# Reading a minibinder's interface with an RNase III domain

The starting design is an 88-residue helical minibinder that lays helices 1 and 3 against its target, an RNase III domain-containing protein from the TACK group. Helix 2 stays off the interface.

Target sequence: MVDYSSLSSVLMDKGLAELGDSLVNFLYSAAKSRVLGKFCGERVSNKVLAEALRRAGLRAELPRRVDVHVRGDAAEALIAYAWVSNLLRIDEAIDFLASHLERRLGEGEFEASIIAFSELLKLIWERFK

Starting design: DDDDLDEVVDAVIDIFTGALDGVREILVNGDNNDDVRRKVKRFLSSIVRLRNILGDDDDDDDLRAWLAWAAQQLQKILNVVRRRRDDD

Here is the predicted structure of the unmutated complex.
Amino acid sequence: MVDYSSLSSVLMDKGLAELGDSLVNFLYSAAKSRVLGKFCGERVSNKVLAEALRRAGLRAELPRRVDVHVRGDAAEALIAYAWVSNLLRIDEAIDFLASHLERRLGEGEFEASIIAFSELLKLIWERFK
Amino acid sequence: DDDDLDEVVDAVIDIFTGALDGVREILVNGDNNDDVRRKVKRFLSSIVRLRNILGDDDDDDDLRAWLAWAAQQLQKILNVVRRRRDDD
């Protein structure tokens, strides 16, 4: 396990981002499936994750002039870190995302997913501190 | 029944959650690649048992697609875990 001494080192960790890519896709698909009561498998876009990161206030923790892929990767890395560090359980993450999706999914999935992930990132950041 | 489908969704998610919890333990505790393989095998066996209990009909294309998608995500996570262990 890599020793992480700062939020910035977690957000820029490519190994965590790689792990987080698949983890985030599973978490979202599971949460959406529970809300809709039917099986839904989906990839979460970098646009959703980058915007969620920005709304959570975490964009300021990244270098300037990084693109949407780096920002999306940072969100994935933080979620992966929380999982491997036991700051966030899988069942907890699914329930948290589902509760936020249930409120807004019918009004537009893009915005609903941004809000759900932004709130998840805020939760993780609070636990990181 | 719609209520039955909700229960199947929850059961499948619970099985995958358990598999991911096992993978996390391998990553954190440094289990070897054989332990990862055994845990994945147990997970796949659980999926087969669940499918057999709940039946299989012509309208289960969504379930089949979801299982393939979820298994793909699990396999990608396992590949990352194997690479990190091999680099040690």
């Amino acid at each position: 396990m890599v020793d992480y001494s700062s939020l910035s080192s977690v957000l820029m960790d490519k190994g965590l981002a790689e792990l987080g890519d698949s983890l985030v896709n599973f978490l979202y698909s599971a949460a959406k499936s529970r809300v809709l009561g039917k099986f839904c498998g989906e990839r979460v876009s970098n646009k959703v994750l980058a915007e969620a990161l920005r709304r959570a206030g975490l964009r300021a923790e990244l270098p300037r002039r990084v693109d949407v892929h780096v920002r999306g990767d940072a969100a994935e890395a933080l979620i992966a870190y929380a999982w491997v560090s036991n700051l966030l359980r899988i069942d907890e993450a699914i329930d948290f995302l589902a509760s936020h999706l249930e409120r807004r999914l019918g009004e537009g999935e893009f915005e609903a997913s941004i809000i759900a992930f932004s709130e998840l990132l805020k939760l993780i950041w609070e636990r990181f501190k | 029944d719609d209520d039955d489908l909700d229960e199947v969704v929850d059961a499948v998610i619970d099985i995958f959650t358990g598999a991911l919890d096992g993978v996390r333990e391998i990553l954190v505790n440094g289990d070897n690649n054989d332990d990862v393989r055994r845990k994945v095998k147990r997970f796949l066996s659980s999926i087969v048992r669940l499918r057999n209990i709940l039946g299989d009909d012509d309208d289960d294309d969504d379930l089949r697609a979801w299982l393939a998608w979820a298994a793909q995500q699990l396999q990608k996570i396992l590949n990352v875990v194997r690479r990190r262990r091999d680099d040690d």

Nobody has measured binding here, so every structure and effect comes from a prediction model. Each candidate applies one or more swaps to the running best and is compared with it. Residues belong to the binder unless marked as the target's.

## Helix 3 and its surroundings

The first candidate is W69L. The tryptophan lies across target N25, S29 and the G41–R43 loop, hydrogen bonding to S29. The swap is predicted to stabilize the complex greatly and becomes the running best. Leucine keeps only the loop contacts, but Q72 now hydrogen bonds to target R43, Q73 reaches target S22 and W66 reaches target A30. Removing bulk probably lets the helix settle closer.

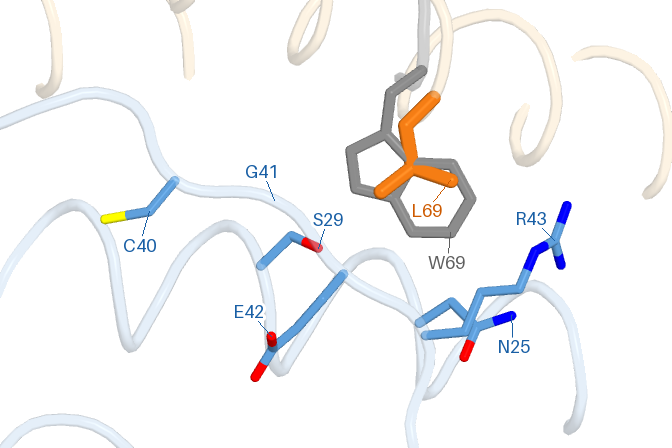
W69L beside target N25, S29 and C40–R43, with the old side chain gray, the new one orange and target residues blue. Dashes in these pictures mark polar contacts in a single prediction; the text follows the consensus of the predictions, so the two can differ.

R82Q and D88N change two C-terminal residues without steady target contacts. Together they are predicted to stabilize the complex, and both carry forward. Neither new residue engages the target, so contacts don't explain the gain.

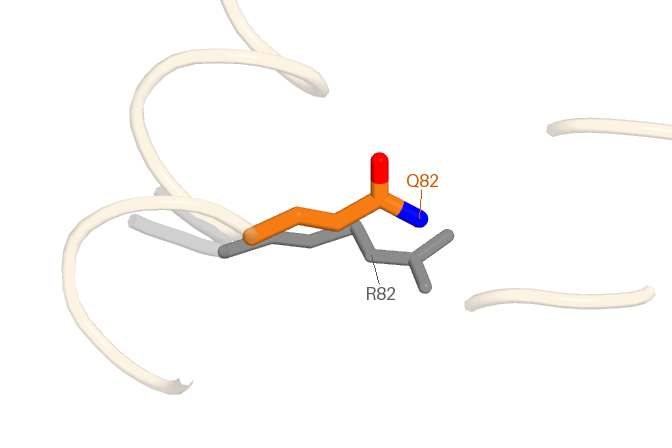
R82Q, with no target residue close enough to draw.

Next come L5M, F16Y and L69I. L5 rests on target K38 and F39, F16 on target F26, and L69 on the target's G41–R43 loop. The predicted result is a much less stable complex. M5 loses K38, Y16 keeps F26 and I69 retains only G41, while Q73 lets go of target N25. Isoleucine's branching near the backbone may fit poorly, though the other swaps could contribute.

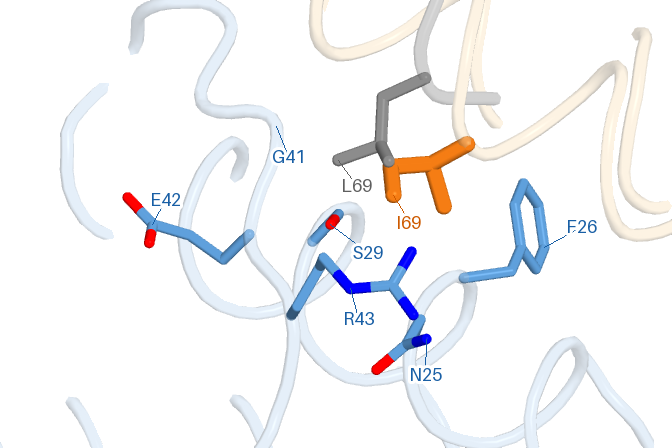
L69I near target N25, F26, S29 and G41–R43.

A19V, Q73N and V80I alter a noncontacting alanine, a glutamine touching target S22 and N25, and a valine on target E18 and L19. Predicted stability is essentially unchanged, so the running best stays. I80 keeps the valine's partners, while the shorter N73 loses N25 and Q72 loses its hydrogen bond to target R43. Those polar contacts seem dispensable, unless another swap compensates.

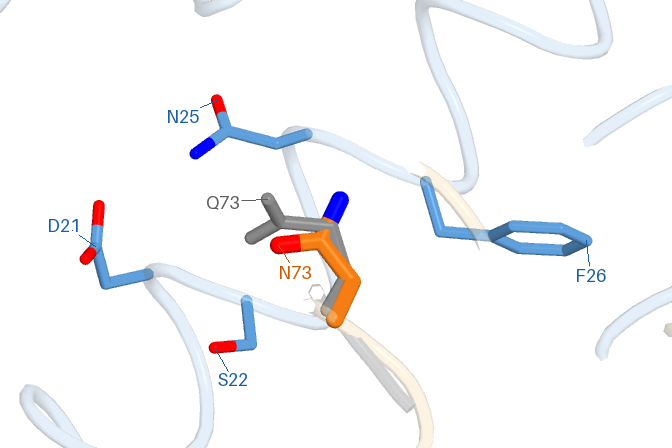
Q73N near target D21, S22, N25 and F26.

K76R is paired with I77T. K76 only grazes target S22, whereas I77 nestles among target L19, S22, L23 and W83. This pair is predicted to destabilize the complex. R76 forms a salt bridge with target D21 but sits near the positive target R43, and T77 loses S22 and L23. A smaller, polar side chain probably fills this largely greasy site less well.

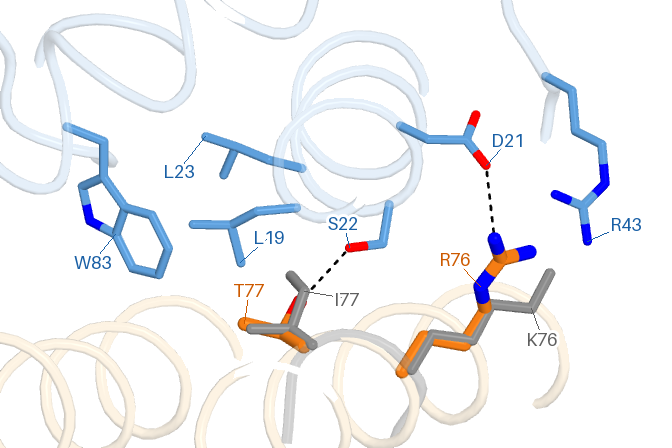
I77T and K76R among target L19, D21, S22, L23, R43 and W83.

L63E replaces a leucine lying against target F39. On its own, it is predicted to destabilize the complex severely. Glutamate still touches the ring, but D62 loses F39 and W66 loses target A30. The likely cost is stripping water from a charge to hold it against a nonpolar surface.

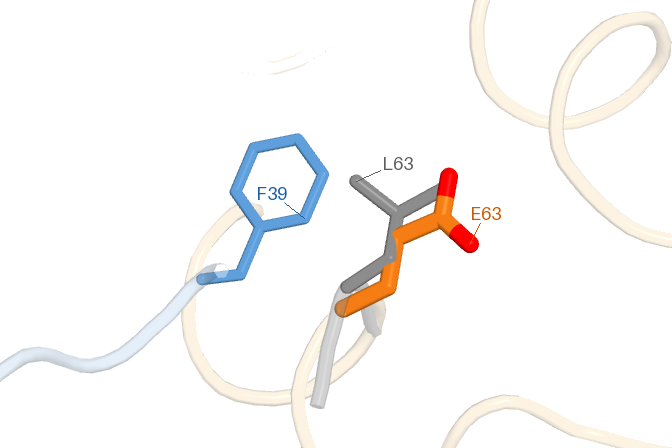
L63E beside target F39.

A70W, K76T and V80Y come together. A70 touches target F26, K76 skims target S22, and V80 meets target E18 and L19. A large destabilization is predicted. W70 spreads over target N25, F26 and S29, Y80 trades E18 for target G15, and T76 remains marginal. With W66 and Q73 also losing contacts, the added rings may be propping the helix away.

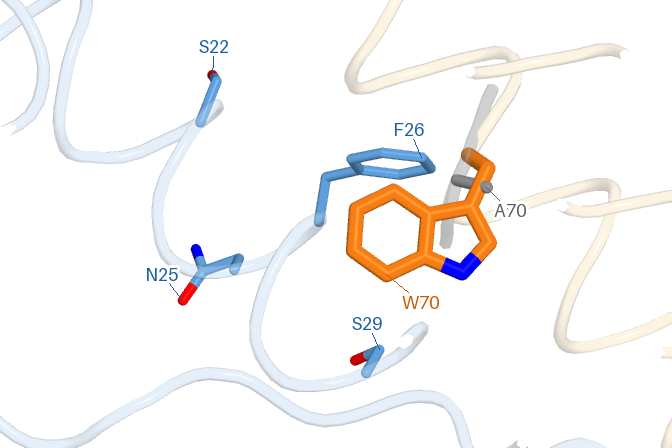
A70W near target S22, N25, F26 and S29.

## Around target F39 and W83

W66V and Q73S shorten two side chains. W66 lies against target A30, F39 and C40 and hydrogen bonds to target S33, while Q73 contacts target S22 and N25. The complex is predicted to be far less stable, and the model cannot place the binder reliably. Since an earlier candidate tolerated a shorter residue at 73, losing the tryptophan is the likelier cause, though it isn't isolated.

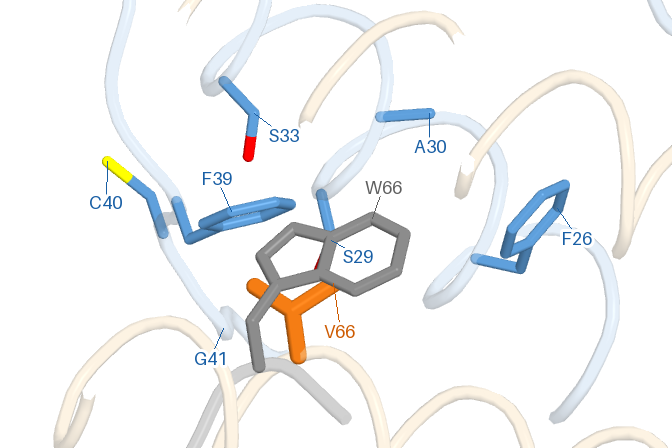
W66V near target F26, S29, A30, S33 and F39–G41.

Another candidate combines R24F and L63W. R24 rests on target W83, V84 and N86 and hydrogen bonds to the backbone of W83 and V84, and L63 touches target F39. These swaps are predicted to destabilize the complex sharply. Both rings keep the packing partners, but phenylalanine cannot supply the hydrogen bonds. W63 may also crowd its neighbours, as D62, W66 and A70 all lose contacts.

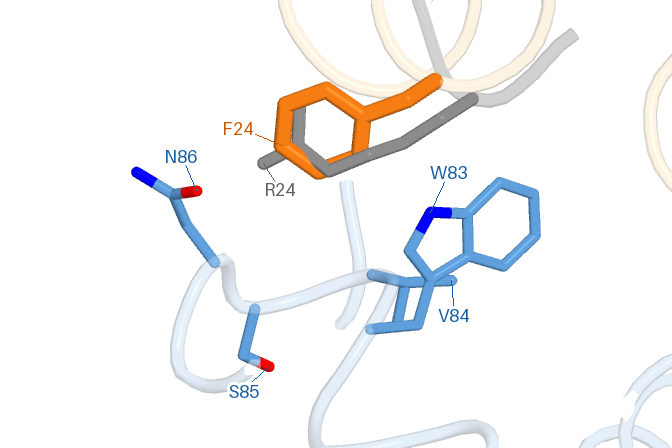
R24F beside target W83–N86.

F16W and R24M change the ring on target F26 and that same backbone-binding arginine. Predicted stability falls steeply. W16 still meets F26, but M24 makes no hydrogen bonds, and A70 and I77 lose packing. Both replacements for R24 remove its hydrogen bond donors, which suggests these matter, although each comes with an enlarged side chain elsewhere.

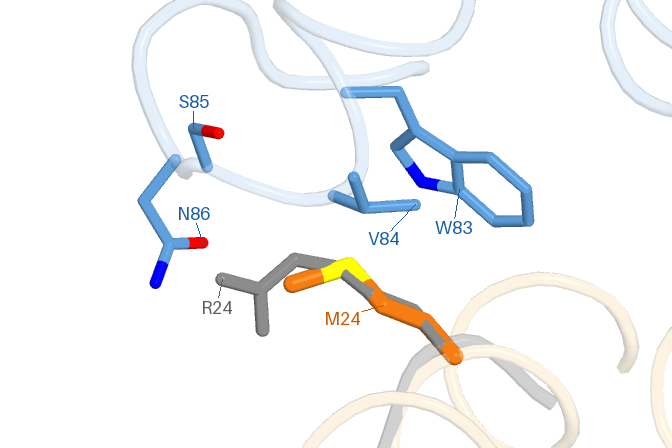
R24M beside target W83–N86.

K76R now appears alone, replacing the lysine that brushes target S22. It is predicted to leave stability about where it was and is not kept. The arginine sits near target R43, this time without a salt bridge. That points to I77T as the likely source of the earlier pair's loss.

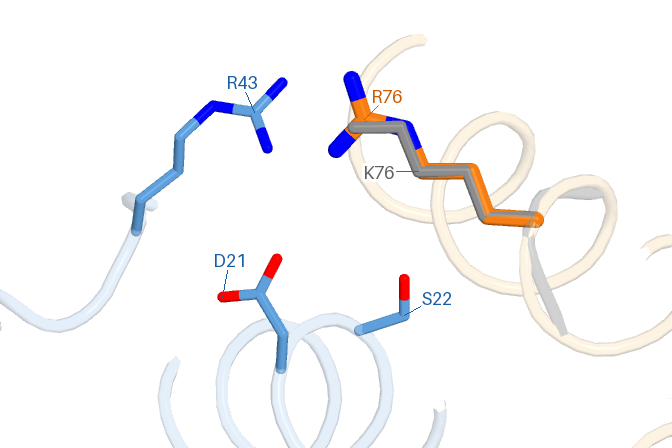
K76R near target D21, S22 and R43.

V28Y, R83Y and R84A involve a valine on target V84, an arginine salt bridged to target E18, and an arginine at the fringe of target D13, G15 and L16. The trio is predicted to destabilize the complex. Y28 gains a hydrogen bond to V84's backbone as R24 loses its own, and neither Y83 nor A84 holds a steady contact. The missing salt bridge plausibly contributes.

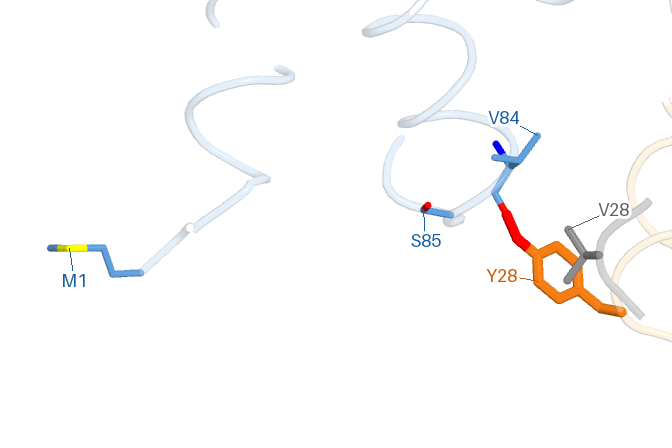
V28Y near target M1, V84 and S85.

## Helix 1 and its neighbours on helix 3

Consider L5I, L20Q and W66F. L5 touches target K38 and F39, L20 sits on target F26, W83 and I90, and W66 spans target A30, S33, F39 and C40. A less stable complex is predicted. I5 gains contacts as V9 shifts toward target R34. Q20 gives up F26 and I90 for hydrogen bonds to W83's backbone and target N86, while F66 loses the hydrogen bond to S33. The new contacts apparently fail to repay the lost ones.

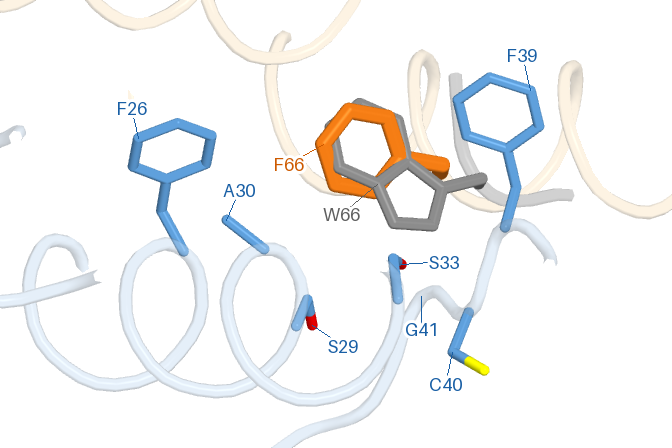
W66F near target F26, S29, A30, S33 and F39–G41.

I13V, L63A and W66F trim the residues on target A30, on target F39 and across that same S33 site. Their predicted effect is destabilizing. V13 moves to target F26 and I94, A63 still touches F39, and F66 again lacks the hydrogen bond. V9 and V12 change partners too, suggesting that helix 1 slips when this cluster shrinks.

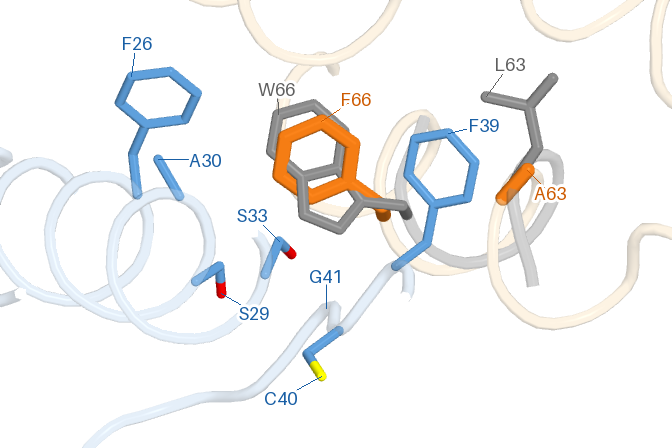
W66F and L63A near target F26, S29, A30, S33 and F39–G41.

L27I and R84V replace a leucine on target V84 and the arginine skirting target D13, G15 and L16. The two are predicted to lower stability. I27 adds target W83 and V84 in the binder makes no steady contact, while I77 loses target L23 and V80 loses target L19. Both new residues branch near the backbone, which helices tend to dislike.

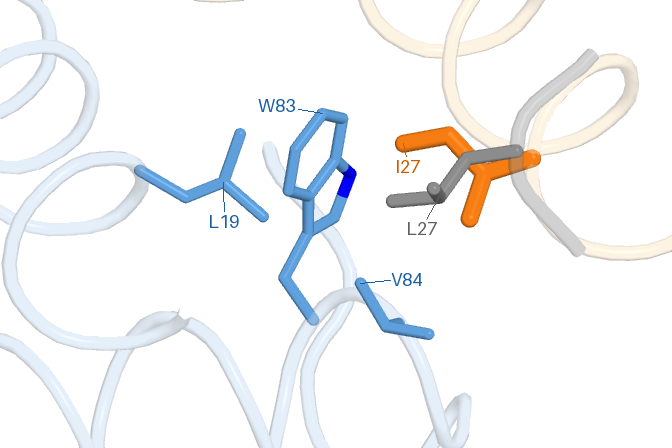
L27I near target L19, W83 and V84.

L5F and V28F put rings at opposite ends of helix 1, where L5 meets target K38 and F39 and V28 meets target V84. The model predicts major destabilization. F28 keeps V84 and F5 adds target S33 and G37, but V9 loses S33 and K38, and V12 loses F39. The extra bulk probably displaces the helix.

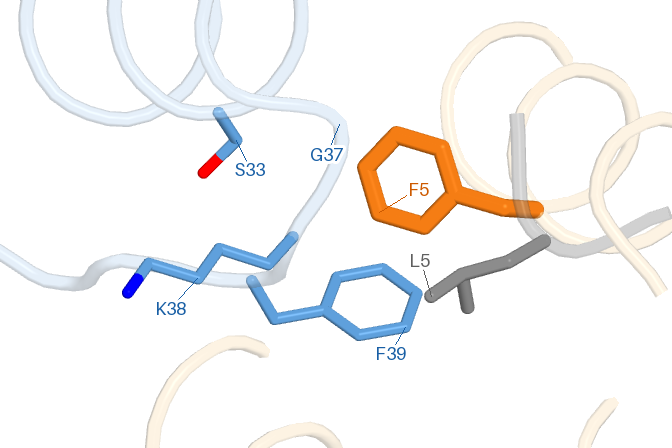
L5F near target S33 and G37–F39.

In D6S, I53S and D62Q, D6 lies just within reach of target G37, I53 is away from the target in helix 2, and D62 touches target F39. This combination is predicted to stabilize the complex and becomes the running best. S6 and Q62 make only glancing contact, and S53 none. Removing a charge beside F39 may help, but the contacts offer no clear explanation.

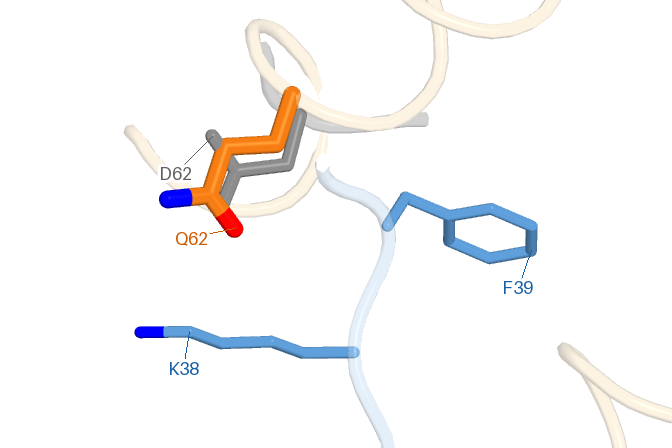
D62Q near target K38 and F39.

D10Q, I13D and R83Y alter the aspartate salt bridged to target R34, the isoleucine on target A30 and R34, and the arginine paired with target E18. They are predicted to destabilize the complex heavily, leaving no trustworthy binding arrangement. Removing salt bridges while putting a charge into a nonpolar contact could explain this, but the effects can't be separated.

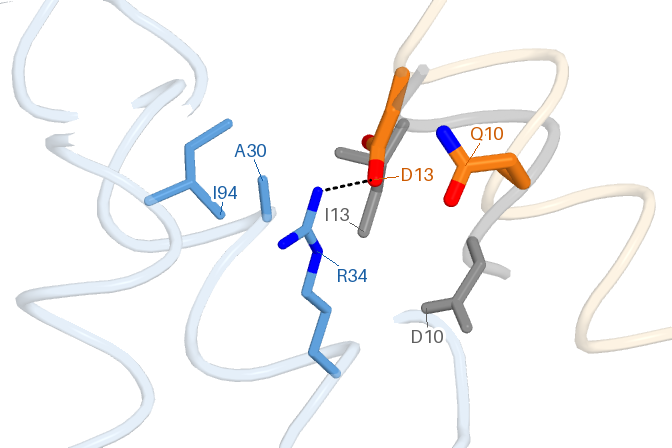
I13D and D10Q near target A30, R34 and I94.

## What the target wants

The best design carries W69L, R82Q, D88N, D6S, I53S and D62Q. Its modelled interface is confident, and its complex is predicted to be far more stable than the starting one.

Final design: DDDDLSEVVDAVIDIFTGALDGVREILVNGDNNDDVRRKVKRFLSSIVRLRNSLGDDDDDDQLRAWLALAAQQLQKILNVVQRRRDDN

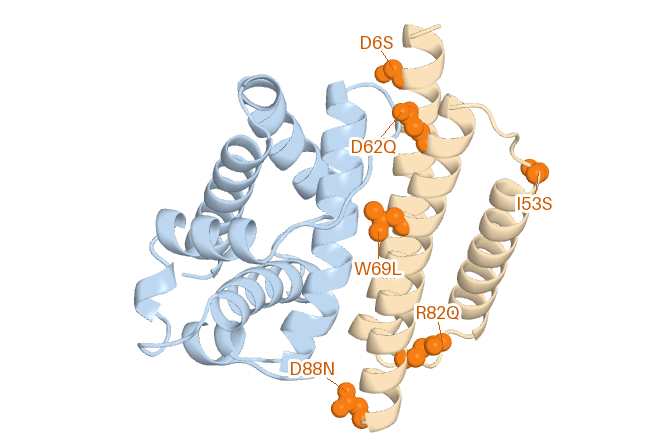
The final complex, with the target pale blue, the binder pale orange and side chains that differ from the start as orange spheres.

The predictions favor nonpolar cover for target F39 from L5, V8, V9, V12 and L63, with W66 both packing there and hydrogen bonding to target S33. They favor leucine over tryptophan at 69, and a charge at 63 is the clearest thing to avoid.

With less certainty, because the swaps came in groups, they favor a small residue at 70 and hydrophobic I13, F16, L20 and I77 along the target's A30, F26 and W83 surface. At the edges, they favor R24 donating hydrogen bonds to the target backbone, acidic D10 and D14 facing target R34, and R83 facing target E18. Position 76 accepts lysine or arginine. Avoid adding large rings just to gain contacts, since every candidate that does so is predicted to be less stable.